Scientist: The target is a ricin B lectin domain-containing protein from Agaricomycetes fungi, possibly just one domain of it. What is its site like, and how does our 90-residue minibinder sit there?

Target sequence: MSSEVVSGQSYRITNVKAGNALDLSGVDNRSIIGYPYHGGMNQQWTFTWEGDAWSIRSVSSSKYLGIDGNPNNGTKLVADTQMFKWHIWRDAMDENNFRIFVPNTHQNVDLSNHGDPTPGNPIIIWSTWSGVHQTWKIERRMSLPYSIFVLF

Starting binder: DNLTPEEELAALDRRLKNTIKDAVEDEALQRLIYSLFKEAKRDAKDKDEFWQLIYQKFEDNGIGLTQRMYELIVKLVRIYDRMVQVEARQ

The two are predicted to dock like this:
């Protein structure tokens, strides 16, 4: 069962199709790419409820997840110092998964090339459809030491 | 008690109209969304294709995805799914 997103908490964001994390590239500290999950701070995102929508902020850089220009199909996600707001809703086809929308548009966050798992694949916005590469897991990092202690 | 498939479909059509009316104040937009549902249902082969068609039809007709509109789409798909299930029983 997916955890509820709580304002002020940090989460990993992983693509349902590819399993890759939404990753702030360490190369340019700007590009948002699909990359295998490794738990680094550049794959951790703080979600804050801004009263009408969510902001999503990189733990590694303190930059906000946003888009590079106008909300058109294929526009890339970037990390930027200026806040960008997102609508985040459960996927209607599988309510365990989330979709992340540019507010009041049909564009949602999409792992490009139909969810190609190749590391470095750009993350974009694209018109909503049933493709599972447009759906995401938003999960807290589980503490393995705590889980082991509970078993004892 | 037991409704015929035809009676059940009529009840679902009334539910469809009421669902749209509850979400949308503008009567012209209500009528448009009802027609888009009918077009999407006519053309869809299954639930997955209905999803694709209803999203595309909303976008093509300039109906933005506010929270209310997204919740409406979710309800529309549930009604579609129920209608198809009733139709499959003959």
């Amino acid at each position: 069962m997916s955890s509820e997103v709580v304002s002020g908490q940090s989460y990993r964001i992983t693509n349902v199709k590819a399993g890759n994390a939404l990753d702030l590239s360490g190369v340019d500290n700007r590009s948002i790419i699909g990359y295998p999950y490794h738990g680094g701070m550049n794959q951790q995102w703080t979600f804050t409820w801004e009263g009408d929508a969510w902001s999503i902020r990189s733990v590694s850089s303190s930059k906000y997840l946003g888009i590079d220009g106008n909300p058109n199909n294929g526009t890339k996600l970037v990390a930027d110092t200026q806040m960008f707001k997102w609508h985040i809703w459960r996927d209607a086809m599988d309510e365990n998964n989330f979709r992340i929308f540019v507010p009041n548009t049909h564009q949602n966050v999409d792992l490009s090339n139909h969810g190609d798992p190749t590391p470095g694949n750009p993350i974009i916005i694209w018109s909503t459809w049933s493709g599972v590469h447009q759906t995401w897991k938003i999960e807290r990092r589980m503490s393995l030491p705590y889980s082991i202690f509970v078993l004892f | 008690d037991n409704l015929t498939p035809e009676e059940e479909l009529a009840a679902l059509d009334r539910r469809l109209k009421n669902t749209i009316k509850d979400a949308v104040e503008d009567e012209a937009l209500q009528r448009l969304i009802y027609s888009l549902f009918k077009e999407a249902k006519r053309d869809a082969k299954d639930k997955d294709e209905f999803w694709q068609l209803i999203y595309q039809k909303f976008e093509d007709n300039g109906i933005g995805l506010t929270q209310r509109m997204y919740e409406l789409i979710v309800k529309l798909v549930r009604i579609y799914d129920r209608m198809v299930q009733v139709e499959a029983r003959q």

Colleague: Every structure and outcome here is computed, and none is measured. The site combines strand residues, including W89, F101 and S127, with loops carrying A92, M93, H106 and T128 to S130. The binder meets it with helix 3 (W51, Q52, Y55, E59), a loop (I63, L65, Q67) and helix 4 (Y70, V74). Each round is compared with the parent, the best design so far.

Scientist: Does E59→Y make a better binder than the parent?

Colleague: No, it's predicted to be much poorer. The binder's E59 lies against target H106 and hydrogen-bonds to S127. With a bulky, uncharged tyrosine there, no reliable binding arrangement emerges.

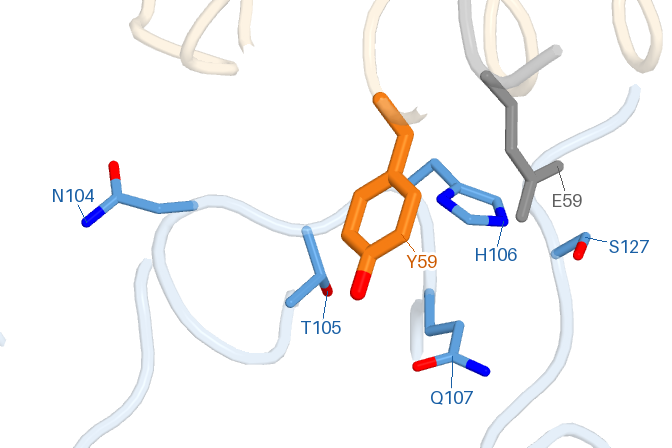
E59→Y near target H106, Q107 and S127, with the old side chain gray, the new one orange and target residues blue. Only one of the repeated predictions is pictured each time, with dashes for its possible hydrogen bonds; the text counts only contacts that most of the models share.

Scientist: Does E59→R tighten or loosen the complex?

Colleague: It loosens the modelled complex, and the binder's placement becomes uncertain. Arginine reverses the charge and donates hydrogen bonds, so perhaps target S127 needs an acceptor.

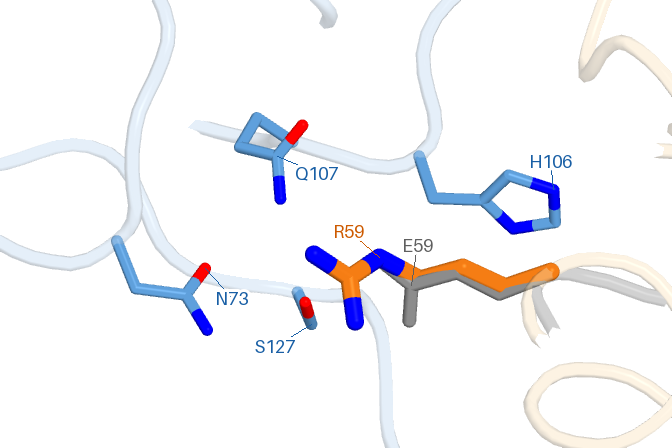
E59→R laid onto the parent's pose, near target H106, Q107 and S127.

Scientist: Where does W51→F + E59→A + Q67→E stand?

Colleague: Far behind the parent in predicted binding, with no dependable pose. In the parent, W51 touches target A92 and M93, and Q67 touches W89. Alanine can't keep the hydrogen bond to S127, but these edits can't be judged separately.

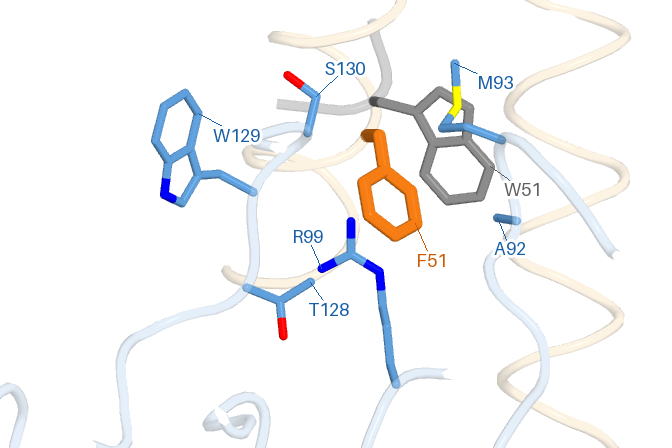
W51→F near target A92, M93, R99 and W129.

Scientist: Describe how Q52→M + V74→A binds.

Colleague: Much more weakly, by prediction, and its position is unresolved. Q52 rests on target W129, and V74 on A92. One edit removes a polar amide and the other trims a hydrophobic contact; either could matter.

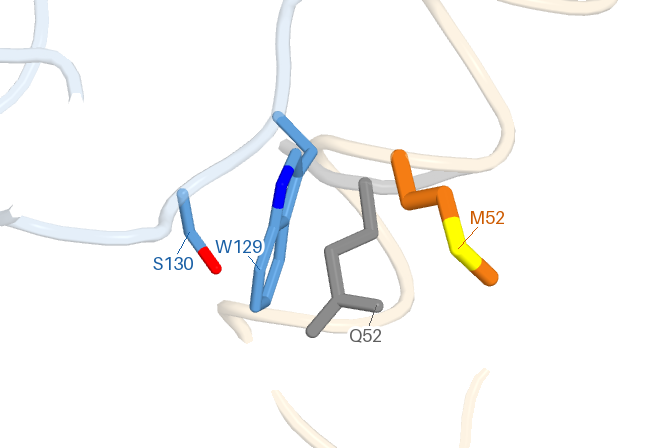
Q52→M beside target W129 and S130.

Scientist: Is Q52→A + G64→P + Y70→R worth it?

Colleague: Probably not; predicted binding falls sharply, leaving no trustworthy pose. The binder gives up Y70's ring, which lies against target W89 and F101, and its hydrogen bond to the R90 backbone. Proline may also strain the loop where G64 grazes target N104 and H106, while alanine offers W129 less surface.

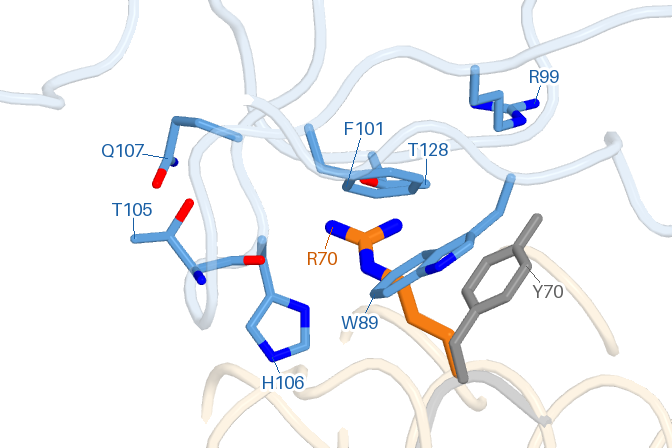
Y70→R laid onto the parent's pose, near target W89, R99 and F101.

Scientist: Could A10→E + W51→Y weaken the interaction?

Colleague: Yes, it's predicted to, and the docking is uncertain. A10, in helix 1, has no lasting target contact. Tyrosine's hydroxyl may suit the nonpolar target residues A92 and M93 poorly, though an indirect effect of A10→E remains possible.

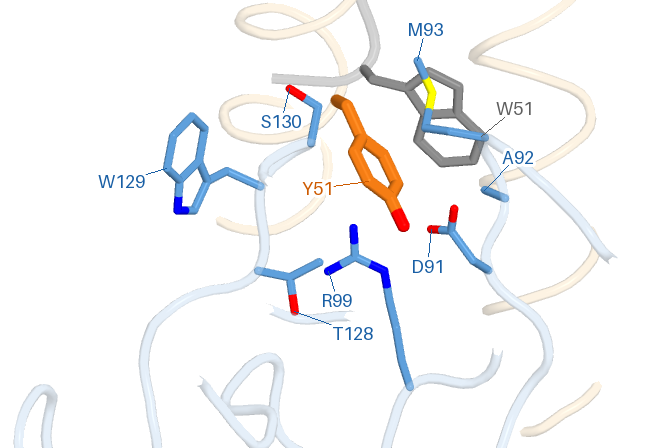
W51→Y near target A92, M93 and T128.

Scientist: Is the E59→H version a better binder?

Colleague: No, a far poorer one is predicted, again without a settled pose. Histidine can hydrogen-bond, but presumably lacks the reach or charge that suits glutamate to target H106 and S127.

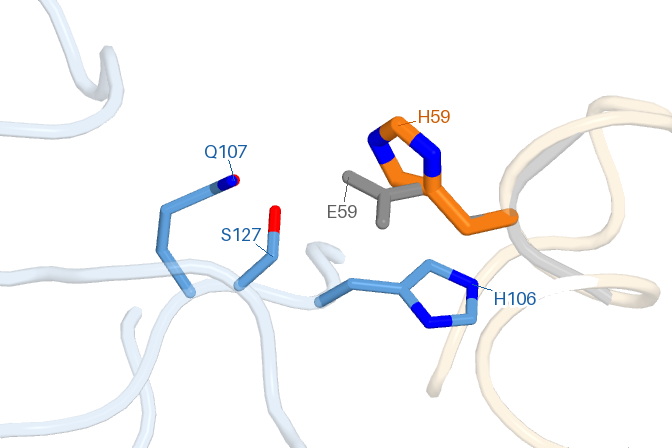
E59→H laid onto the parent's pose, near target H106, Q107 and S127.

Scientist: Does W51→Y + E59→K tighten or loosen things?

Colleague: It greatly loosens the modelled complex, leaving no clear contacts to read. Lysine can't accept a hydrogen bond from target S127, which fits the arginine result, but the tyrosine may contribute too.

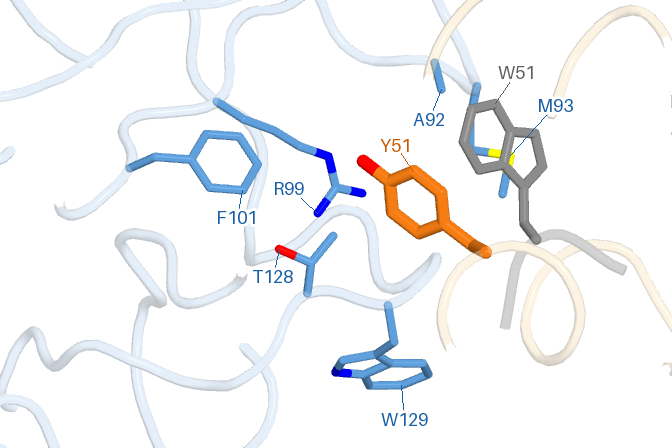
W51→Y near target A92, M93, F101 and W129.

Scientist: Where does D48→A + Y55→M stand?

Colleague: Far ahead in predicted binding, so it becomes the parent. Position 48, in helix 3, still only brushes target M93 and S130, and M55 meets T128 as tyrosine did. The binder's Q52 gains a hydrogen bond to S130. Flexible methionine or the removed charge may let the helix seat better, though the contacts hardly explain so large a gain.

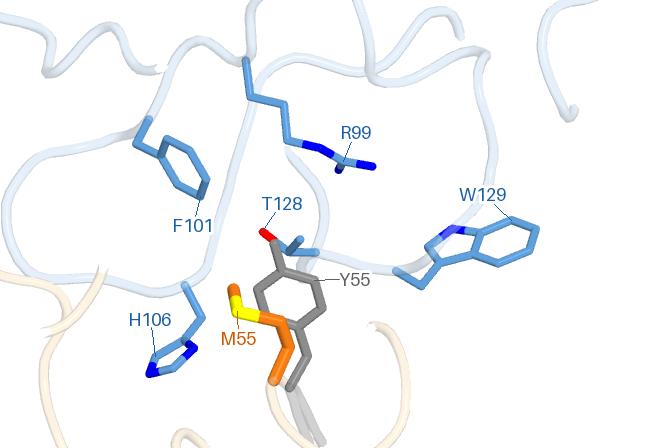
Y55→M near target F101, H106 and T128.

Scientist: How does Q67→E bind on its own?

Colleague: About as the parent does, by prediction, so it isn't kept. Glutamate lies against target W89 just as the similarly shaped glutamine does. The binder's E59 adds a hydrogen bond to Q107, without evident benefit.

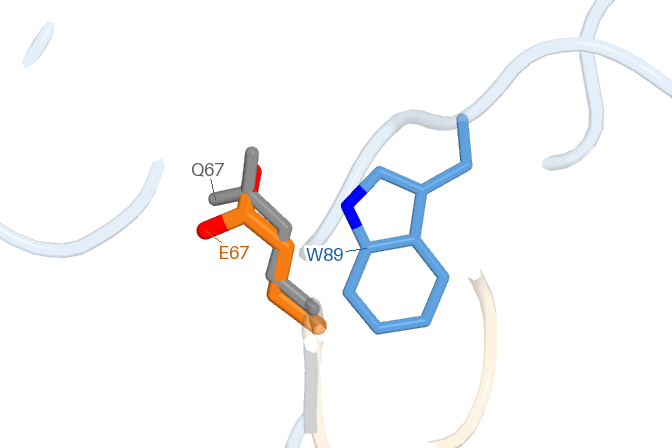
Q67→E beside target W89.

Scientist: Is A48→G + Q52→F + L65→M worthwhile?

Colleague: Probably not; a steep fall in binding is predicted. F52 keeps target W129 but can't hydrogen-bond to S130. M65 keeps W89 and H106 but loses leucine's contact with F101 and T105. The hydrogen bonds from E59 to S127 and from I63's backbone to H106 also vanish, and glycine may destabilize helix 3.

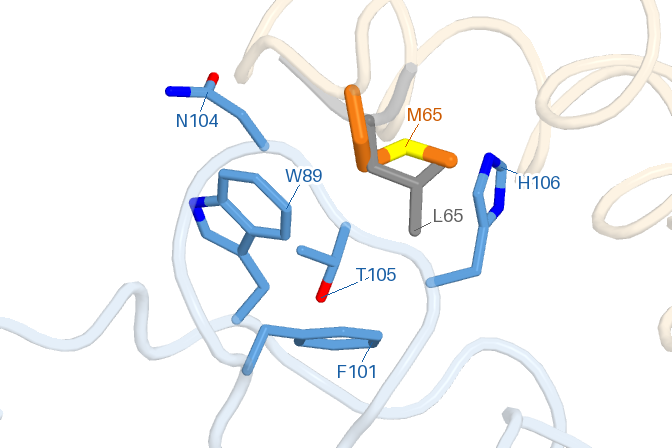
L65→M near target W89, F101, T105 and H106.

Scientist: Could Q52→E + E59→F + Y70→W weaken binding?

Colleague: Yes, that's the prediction. E52 hydrogen-bonds to both the side chain and backbone of target S130. W70 keeps tyrosine's contacts and adds R99, while W51 reaches W129. But F59 loses the bond to S127, which may outweigh those additions.

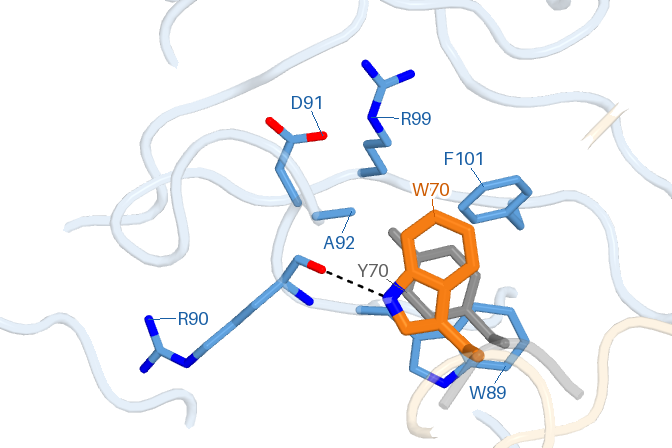
Y70→W near target W89, R90, R99 and F101.

Scientist: Does A48→T + Q52→Y + E59→Y improve on the parent?

Colleague: No, it's a much poorer binder in the model. T48 settles against target M93, and M55 reaches F101. However, Y52 only skims W129, and the hydrogen bonds to S130, S127 and H106 disappear. Added packing seems a poor substitute for them.

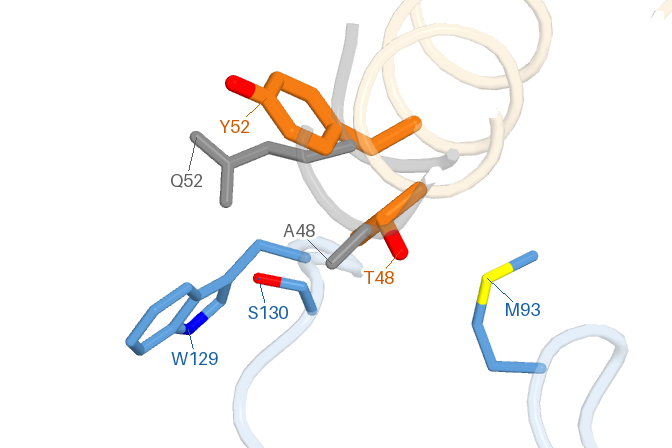
Q52→Y and A48→T near target M93, W129 and S130.

Scientist: Does W51→F alone tighten or loosen the complex?

Colleague: It tightens the modelled complex and is carried forward. Phenylalanine keeps tryptophan's contacts with target A92, M93, R99, T128 and S130 and adds W129, while Y70 gains a hydrogen bond to the A92 backbone. A smaller, wholly nonpolar ring apparently fits better. Its earlier poor showing came with other edits, on a different parent.

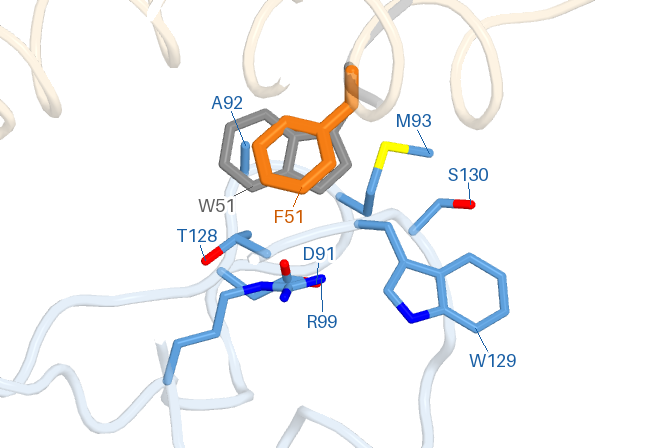
W51→F among target A92, M93, R99, T128, W129 and S130.

Scientist: Where does Q52→S + Q67→E + M69→L stand?

Colleague: Ahead in predicted binding, making it the new parent. S52 keeps its predecessor's contacts with target W129 and S130 and adds a hydrogen bond to the S130 backbone. A48's backbone now bonds to S130 too. E67 stays on W89, and position 69, in helix 4, makes no consistent target contact before or after. Short, polar serine plausibly lets the helix approach closer, but it isn't tested alone.

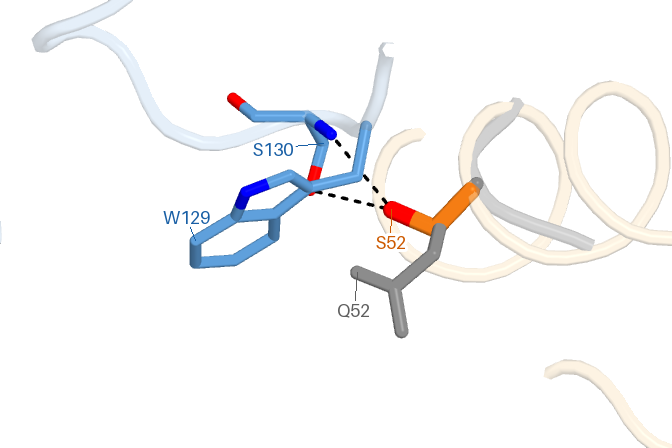
Q52→S beside target W129 and S130.

Scientist: Describe the binding of F58→L + V74→R.

Colleague: It's predicted to roughly match the parent, which stays. L58, in helix 3, grazes target H106 as phenylalanine did. R74 keeps the A92 contact and forms a salt bridge with E95. Water may compete with that pairing, or the leucine may offset a gain.

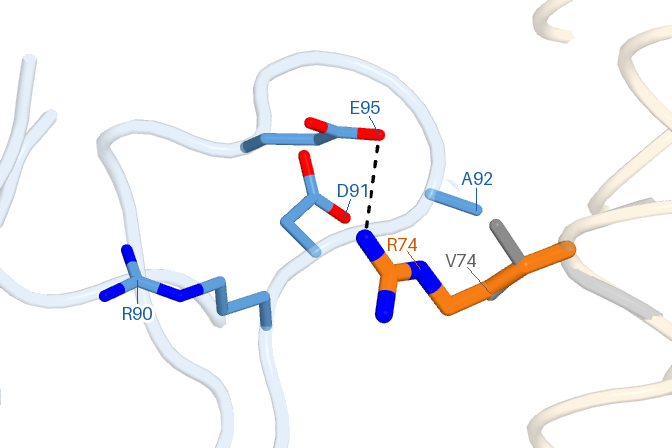
V74→R near target A92 and E95.

Scientist: Is M55→Y + E59→G worth it?

Colleague: Probably not; binding is predicted to drop heavily. Y55 extends beyond target T128 to F101 and H106, but G59 scarcely reaches H106 and loses glutamate's hydrogen bonds to Q107 and S127. A48's bond to S130 goes too. Either edit could be responsible.

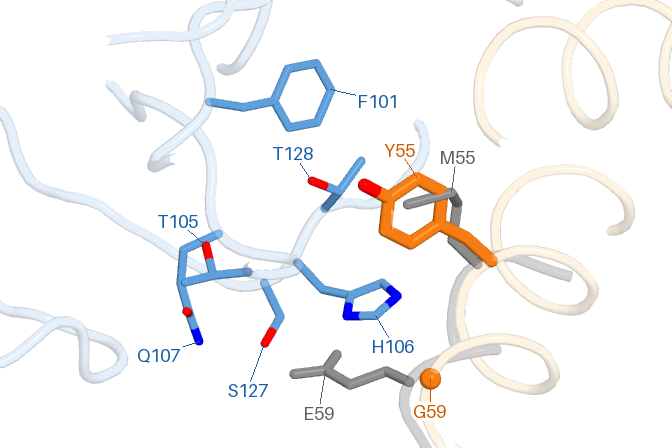
M55→Y and E59→G near target F101, H106, Q107, S127 and T128.

Scientist: Which design is best overall?

Colleague: The one carrying D48→A + W51→F + Q52→S + Y55→M + Q67→E + M69→L. It's predicted to bind far better than the start, with a confidently modelled interface.

Final binder: DNLTPEEELAALDRRLKNTIKDAVEDEALQRLIYSLFKEAKRDAKDKAEFFSLIMQKFEDNGIGLTERLYELIVKLVRIYDRMVQVEARQ

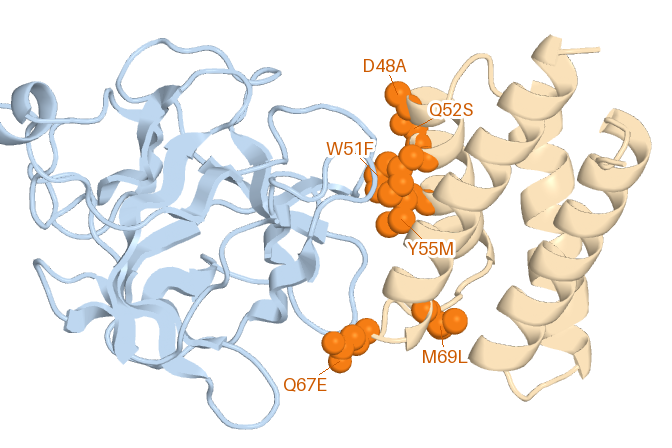
The final complex, with the target pale blue, the binder pale orange and side chains that differ from the start as orange spheres.

Scientist: So what does this target want from a binder?

Colleague: The predictions favor nonpolar packing framed by well-placed hydrogen bonds. On helix 3, that means glutamate at 59, facing target H106, Q107 and S127, and phenylalanine at 51, between the A92–M93 and T128–S130 stretches. They also favor serine at 52 beside S130, and methionine at 55 on T128 together with alanine at 48, though none of those is isolated.

The best design keeps L65 and aromatic Y70 against target W89 and F101, I63's backbone bonded to H106, and V74 on A92. Position 67 accepts glutamine or glutamate.

Above all, the predictions argue against replacing E59, since every variant lacking it falls behind. Aromatic rings at 52 and tyrosine at 51 also look unpromising, though they appear only in combinations. An added contact or salt bridge doesn't by itself mean tighter predicted binding.